# Side-chain swaps in a minibinder against a Bacteroidota helix-turn-helix regulator

The target was a helix-turn-helix transcriptional regulator from Bacteroidota: MKEKNLQNCPLTQALLVIGGKWKPIIISHLRKSPKRFGQLNALIPKISRKVLTTQLQELVRDELLTRQSYAEIPPRVEYRLTEKSKELVPIFKSMSEWGMYLVEKNSENKTLPNNGNRCTSTKIDHLD

The starting design was a 73-residue minibinder: GAEEVIDIIKHLDIEEALFYFLMKLGLDDLPDEDIERVLKEAEEKGLSQRERLKKIYEIYERKKAEKEAEENQ

The site on the target was largely helical. One stretch ran from Trp22 through Ile25, Ser28 and His29 to Arg31, flanked by loop lysines. Another presented Ala42 and Leu43 ahead of a loop ending in Lys46, and a third set Met100 among the charges of Lys93, Glu97 and Glu104.

Computation, not experiment, supplied every structure and every verdict on whether a swap strengthened, weakened or maintained binding. Each mutant carried one swap and was compared with the parent, meaning the best design up to that point.

## Helix 2 and the middle of the site

The first mutant changed Phe19 to Tyr in the binder's helix 2. The starting design had no reliable placement on the target, so Phe19 had no contacts to assign. The mutant scored below the parent. It could not be placed reliably either, leaving the cost of the added hydroxyl unexplained.

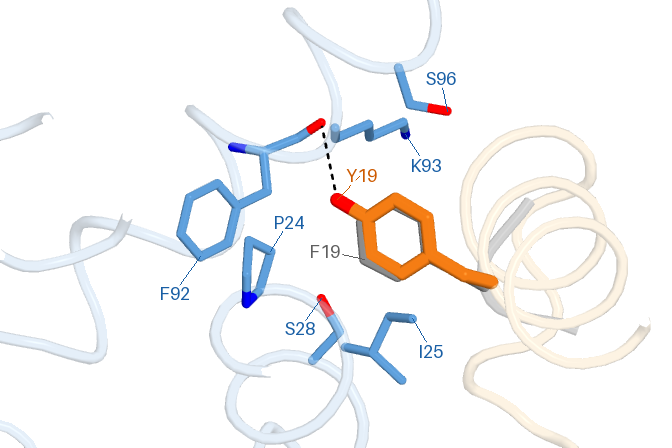
Phe19 to Tyr, with the old side chain in gray, the new one in orange, and target residues including Ile25, Ser28 and Phe92 in blue. Throughout, dashed lines are the polar contacts of just the one model drawn; some don't hold up in repeat predictions, and the text doesn't count them.

Swapping Phe19 to Val in the same unplaced design gave a mutant that scored above it and became the parent. The binder now had a defined position, with Val19 resting against the target's Ser28 and His29. A compact aliphatic group probably fitted against this helix where an aromatic ring was too bulky.

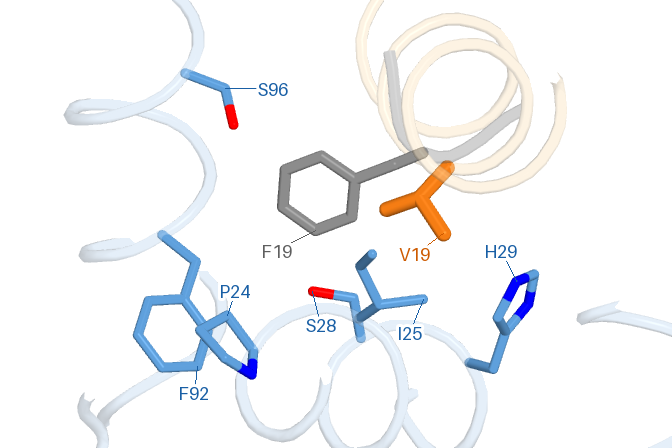
Phe19 to Val, near the target's Ile25, Ser28 and His29.

Met23 to Leu altered a binder residue one turn along, which lay against the target's Lys93. This was expected to be a weaker binder, and its placement became uncertain. Leucine kept the hydrophobic character, so methionine's reach and flexibility may have been what was missing.

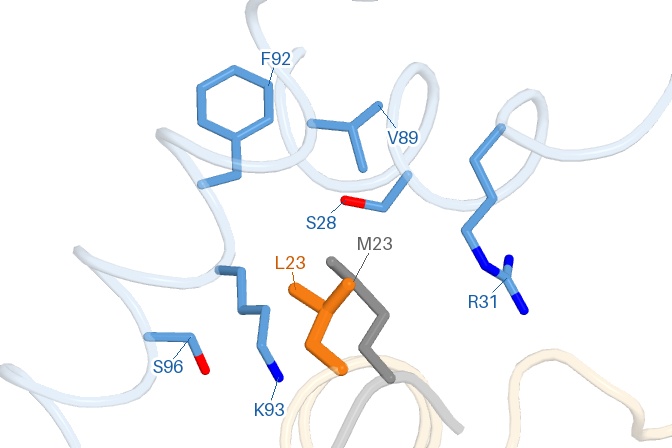
Met23 to Leu, among the target's Arg31, Val89 and Lys93.

Met23 to Gln put an amide at that same contact with the target's Lys93. The mutant scored far below the parent, with no dependable model of the complex. Glutamine is about as long as methionine, which suggested that length without a nonpolar tip was not enough.

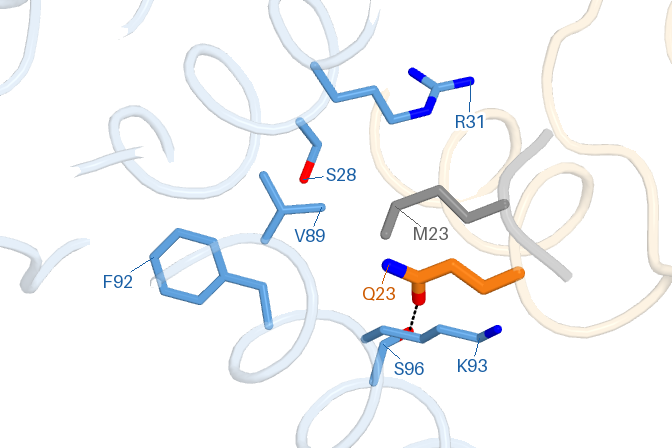
Met23 to Gln, with the target's Arg31, Phe92 and Lys93.

## Helix 3 at the target's Leu43

Ile35, in the binder's helix 3, leaned on the target's Leu43. With Ile35 swapped to Lys, a much weaker binder was expected. No clear binding mode emerged, plausibly because a charged amine made a poor partner for leucine.

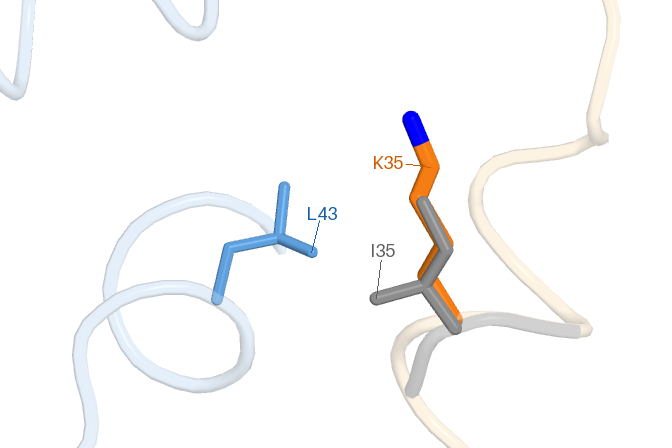
Ile35 to Lys, beside the target's Leu43.

Ile35 to Leu offered the target's Leu43 an isomer of its former partner. This too scored far below the parent and left the binder's position unresolved. Hydrophobicity alone apparently did not suffice, and isoleucine's branch next to the backbone may have supplied the shape needed.

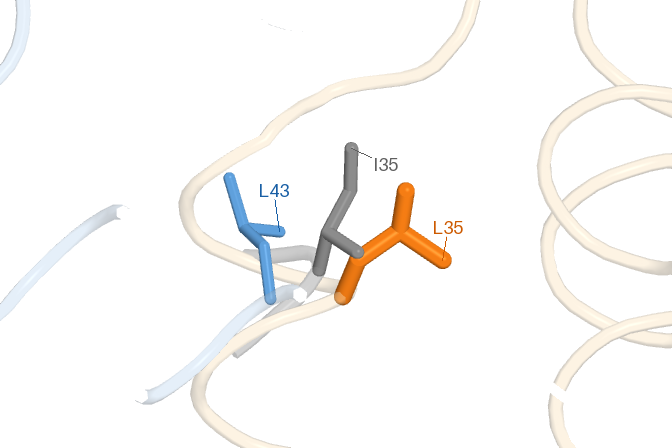
Ile35 to Leu, beside the target's Leu43.

## Along the face of helix 2

Val19 to His replaced the binder residue resting on the target's Ser28 and His29. The mutant fell far below the parent and could not be seated with confidence. As with phenylalanine and tyrosine, a ring seemed ill suited to this space, and histidine's polarity may have added to the cost.

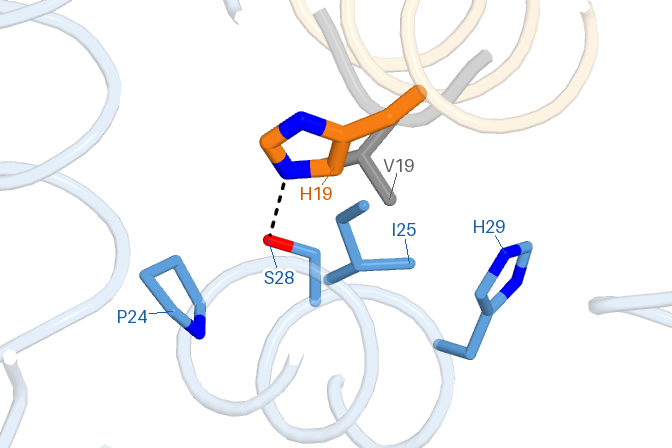
Val19 to His, near the target's Ile25, Ser28 and His29.

The binder's Glu15 lay against the target's Trp22, Ile44 and Lys46. Trimming Glu15 to Ala was expected to give a far weaker binder. There was no trustworthy complex to inspect, but a methyl group could hardly have covered the same surface or complemented the nearby lysines.

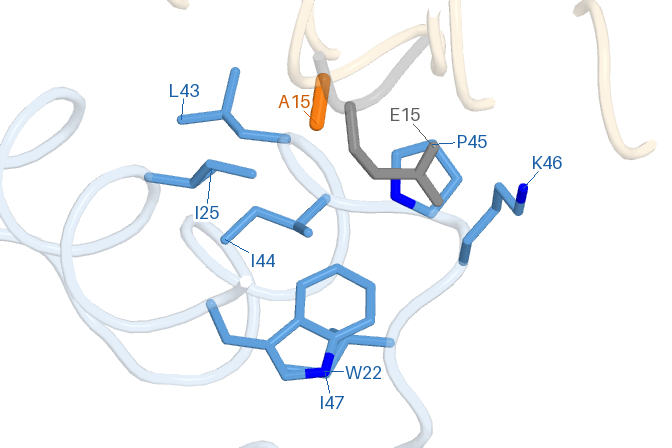
Glu15 to Ala, with the target's Trp22, Ile44 and Lys46.

Leu22 to Ile changed a binder residue that only grazed the target's Arg31. It scored far below the parent, and the docking became ambiguous. So light a contact did not explain the loss; perhaps branching near the backbone disturbed helix 2 or the binder's own packing.

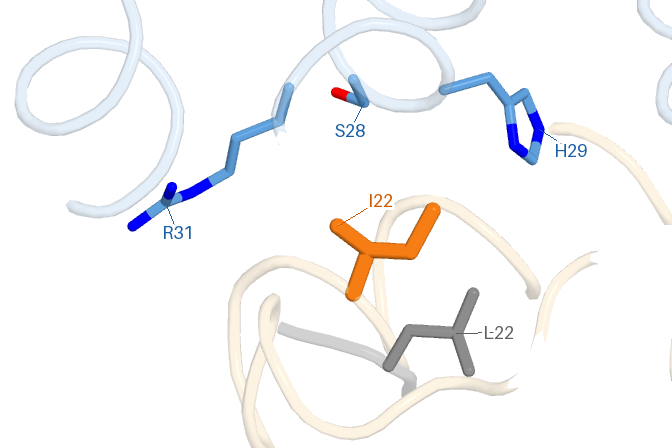
Leu22 to Ile, near the target's Ser28, His29 and Arg31.

## Helix 3 at the target's Ala42 and Leu43

The binder's Glu36 sat against the target's Ala42 and Leu43. Swapping Glu36 to Ile produced a mutant that scored far above the parent, and Ile36 was carried forward alongside Val19. Isoleucine touched the same residues, so the gain probably came from better-matched chemistry: a carboxylate is costly to strip of water against a nonpolar patch, whereas a hydrocarbon is readily buried there.

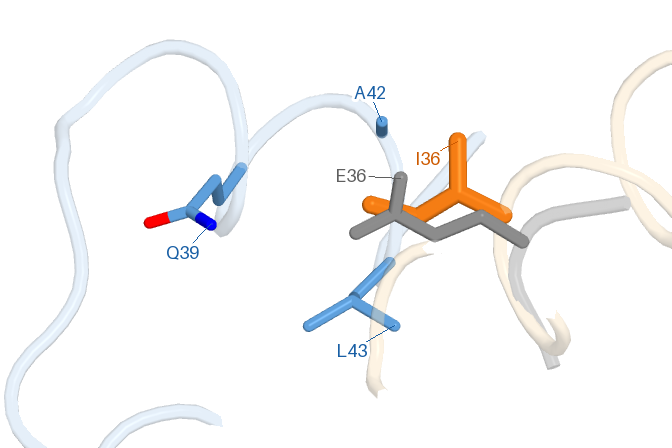
Glu36 to Ile, facing the target's Gln39, Ala42 and Leu43.

## Around the target's Glu97 and Met100

In the binder's helix 1, Ile8 touched the target's Met100. Ile8 to Arg was expected to make a stronger binder, and this mutant became the parent. Arg8 kept the Met100 contact, lay along the target's Glu104 and formed salt bridges with both Glu97 and Glu104. Its long stem and charged tip seemed to suit a methionine bordered by acids, although the binder's Tyr20 lost contact with the target's Ser96.

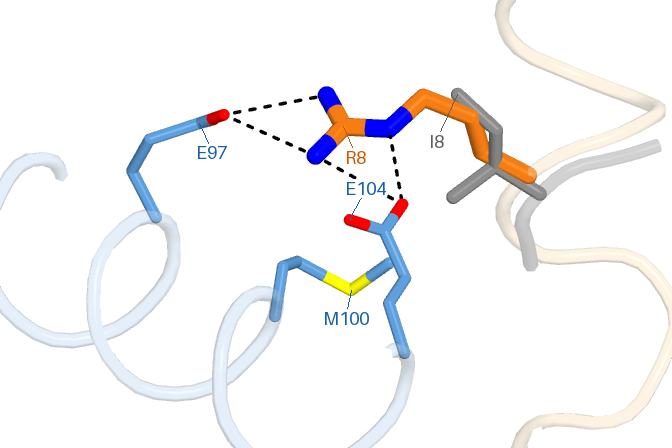
Ile8 to Arg, with the target's Glu97, Met100 and Glu104.

Tyr20 to Phe removed the hydroxyl from a binder residue that hydrogen-bonded to the target's Glu97 and rested on Glu97 and Met100. The result scored below the parent. The ring kept its packing and added the target's Ser96, while the binder's Asp13 and Ile14 picked up the target's Lys46 and Pro45, respectively. The lost hydrogen bond apparently outweighed these additions.

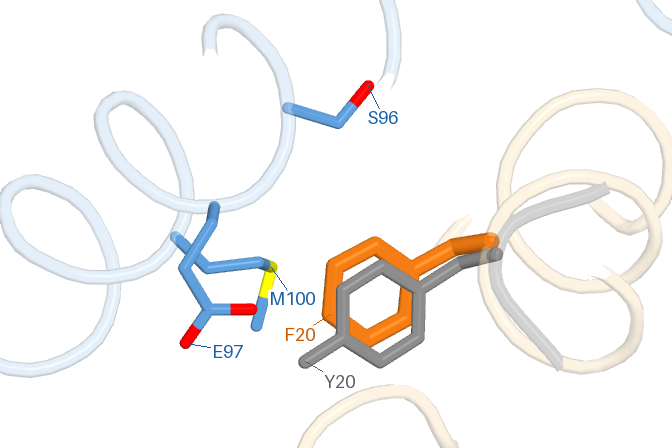
Tyr20 to Phe, with the target's Ser96, Glu97 and Met100.

## Farther along helix 3

The binder's Leu39 was another partner of the target's Leu43. Changing Leu39 to Tyr was expected to yield a weaker binder. Tyrosine met the target's Pro45 instead, as did the binder's Ile14, and Arg8 lost its salt bridge to the target's Glu97. The larger ring may have been unable to take leucine's place, nudging the binder aside.

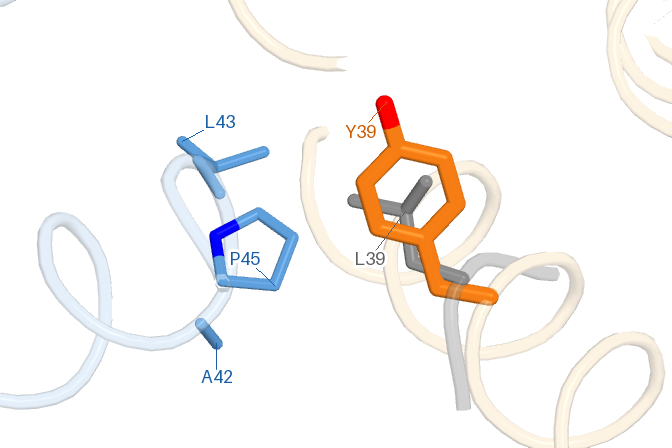
Leu39 to Tyr, near the target's Ala42, Leu43 and Pro45.

## Helix 2 between the target's Lys21 and Arg31

Leu22 to His revisited a binder residue that, in this parent, brushed the target's His29 and Arg31. The mutant scored far below the parent. Histidine kept only a glancing contact with Arg31. Elsewhere helix 2 gained some packing, but Ile14 left the target's Lys46, and Arg8 lost the target's Met100 and its bridge to Glu97. Together with the isoleucine result, this suggested that Leu22 helped maintain the binder's shape or seating.

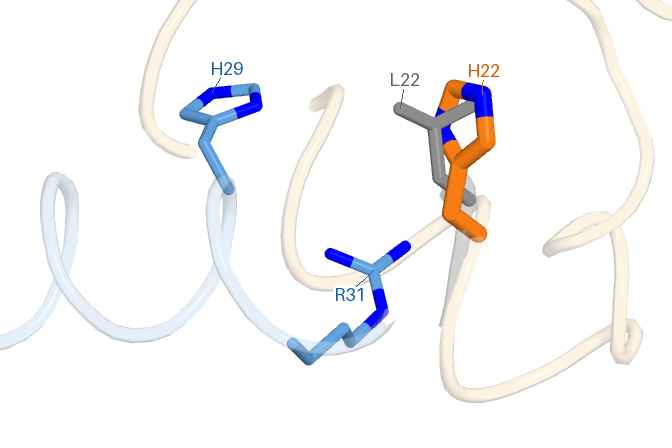
Leu22 to His, beside the target's His29 and Arg31.

Glu16 to Lys reversed the charge of a binder residue that just reached the target's Ile25. A much weaker binder was expected. Lys16 found no consistent partner, and salt bridges disappeared between Asp13 and the target's Lys21 and between Arg8 and the target's Glu97. Repulsion near Lys21 was a plausible cause, since charges act without touching.

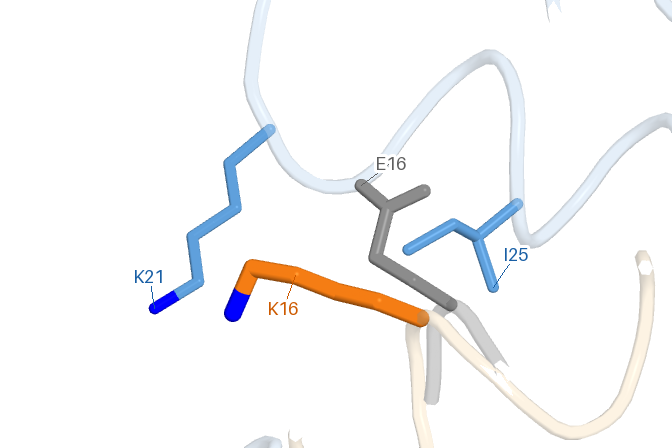
Glu16 to Lys, near the target's Lys21 and Ile25.

Met23 to Ser shortened a binder side chain that now lay against both Arg31 and Lys93 of the target. It scored far below the parent. Serine scarcely reached either residue, and the bridge from Arg8 to the target's Glu97 was again absent. With leucine and glutamine, this pointed to a need for a long, flexible, nonpolar chain against the stems of those basic residues.

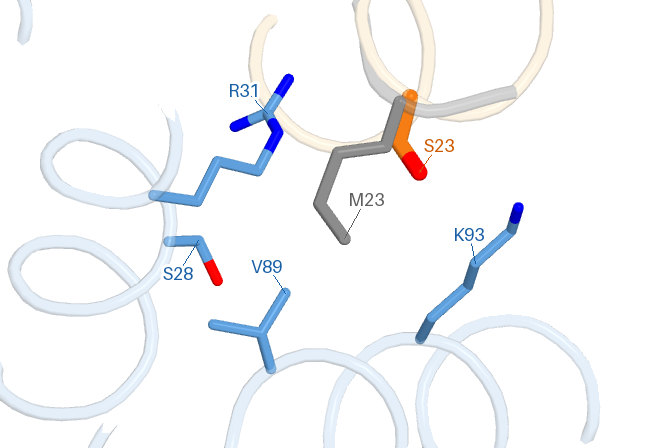
Met23 to Ser, among the target's Arg31, Val89 and Lys93.

## Helix 1 at the target's Glu104

Arg8 to Asn replaced the binder residue that bridged the target's Glu97 and Glu104 while touching Met100. This mutant was expected to be a weaker binder. Asparagine retained Met100 and hydrogen-bonded to Glu104, but the salt bridges went, along with Tyr20's hydrogen bond to Glu97. A short, neutral side chain presumably could not serve both acids, and new contacts elsewhere did not compensate.

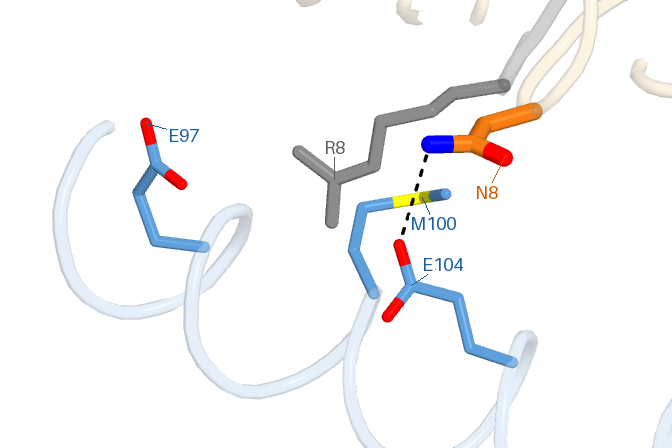
Arg8 to Asn, with the target's Glu97, Met100 and Glu104.

## Helix 2 at the target's Ser28 and His29

Val19 to Ile added a carbon where the binder met the target's Ser28 and His29. The mutant scored about level with the parent, which was retained. Isoleucine made the same contacts, suggesting room for a slightly larger aliphatic group but no reward for it.

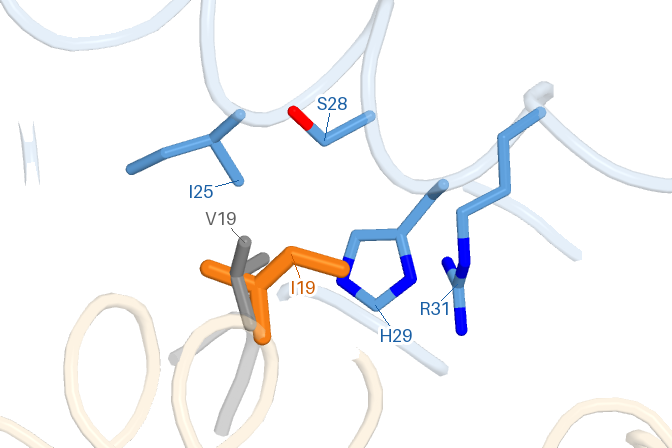
Val19 to Ile, near the target's Ile25, Ser28 and His29.

## The whole interface

The best design combined Phe19 to Val, Glu36 to Ile and Ile8 to Arg. It scored far above the start and had a confidently predicted interface.

Its sequence was: GAEEVIDRIKHLDIEEALVYFLMKLGLDDLPDEDIIRVLKEAEEKGLSQRERLKKIYEIYERKKAEKEAEENQ

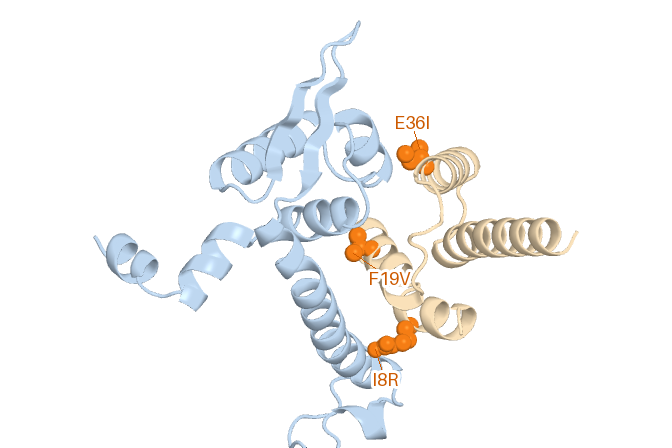
The final complex, with the target in pale blue, the binder in pale orange, and the binder's Arg8, Val19 and Ile36 as orange spheres.

Along the binder's helix 2, the predictions favored valine or isoleucine at position 19 against the target's Ser28 and His29, and methionine at 23 reaching the target's Arg31 and Lys93. They also favored glutamate at 15, which in the final model paired with the target's Lys21 and lay against Trp22, Ile25 and Lys46. On helix 3, the preference was for aliphatic Ile35, Ile36 and Leu39 gathered around the target's Leu43. The target's acidic helix was best met by arginine at binder position 8, spanning Glu97 and Glu104, and tyrosine at 20, hydrogen-bonding to Glu97.

The choices predicted to weaken binding were rings at binder positions 19 and 39, charges at 35 and 36, shorter or more polar side chains at 23, and lysine at 16. Similar chemistry was no guarantee of a safe swap, because exchanging leucine and isoleucine was very costly at both 22 and 35. Nor was light contact a sign that a position was free: the predictions strongly favored keeping the binder's Glu16 and Leu22, though both only skimmed the target.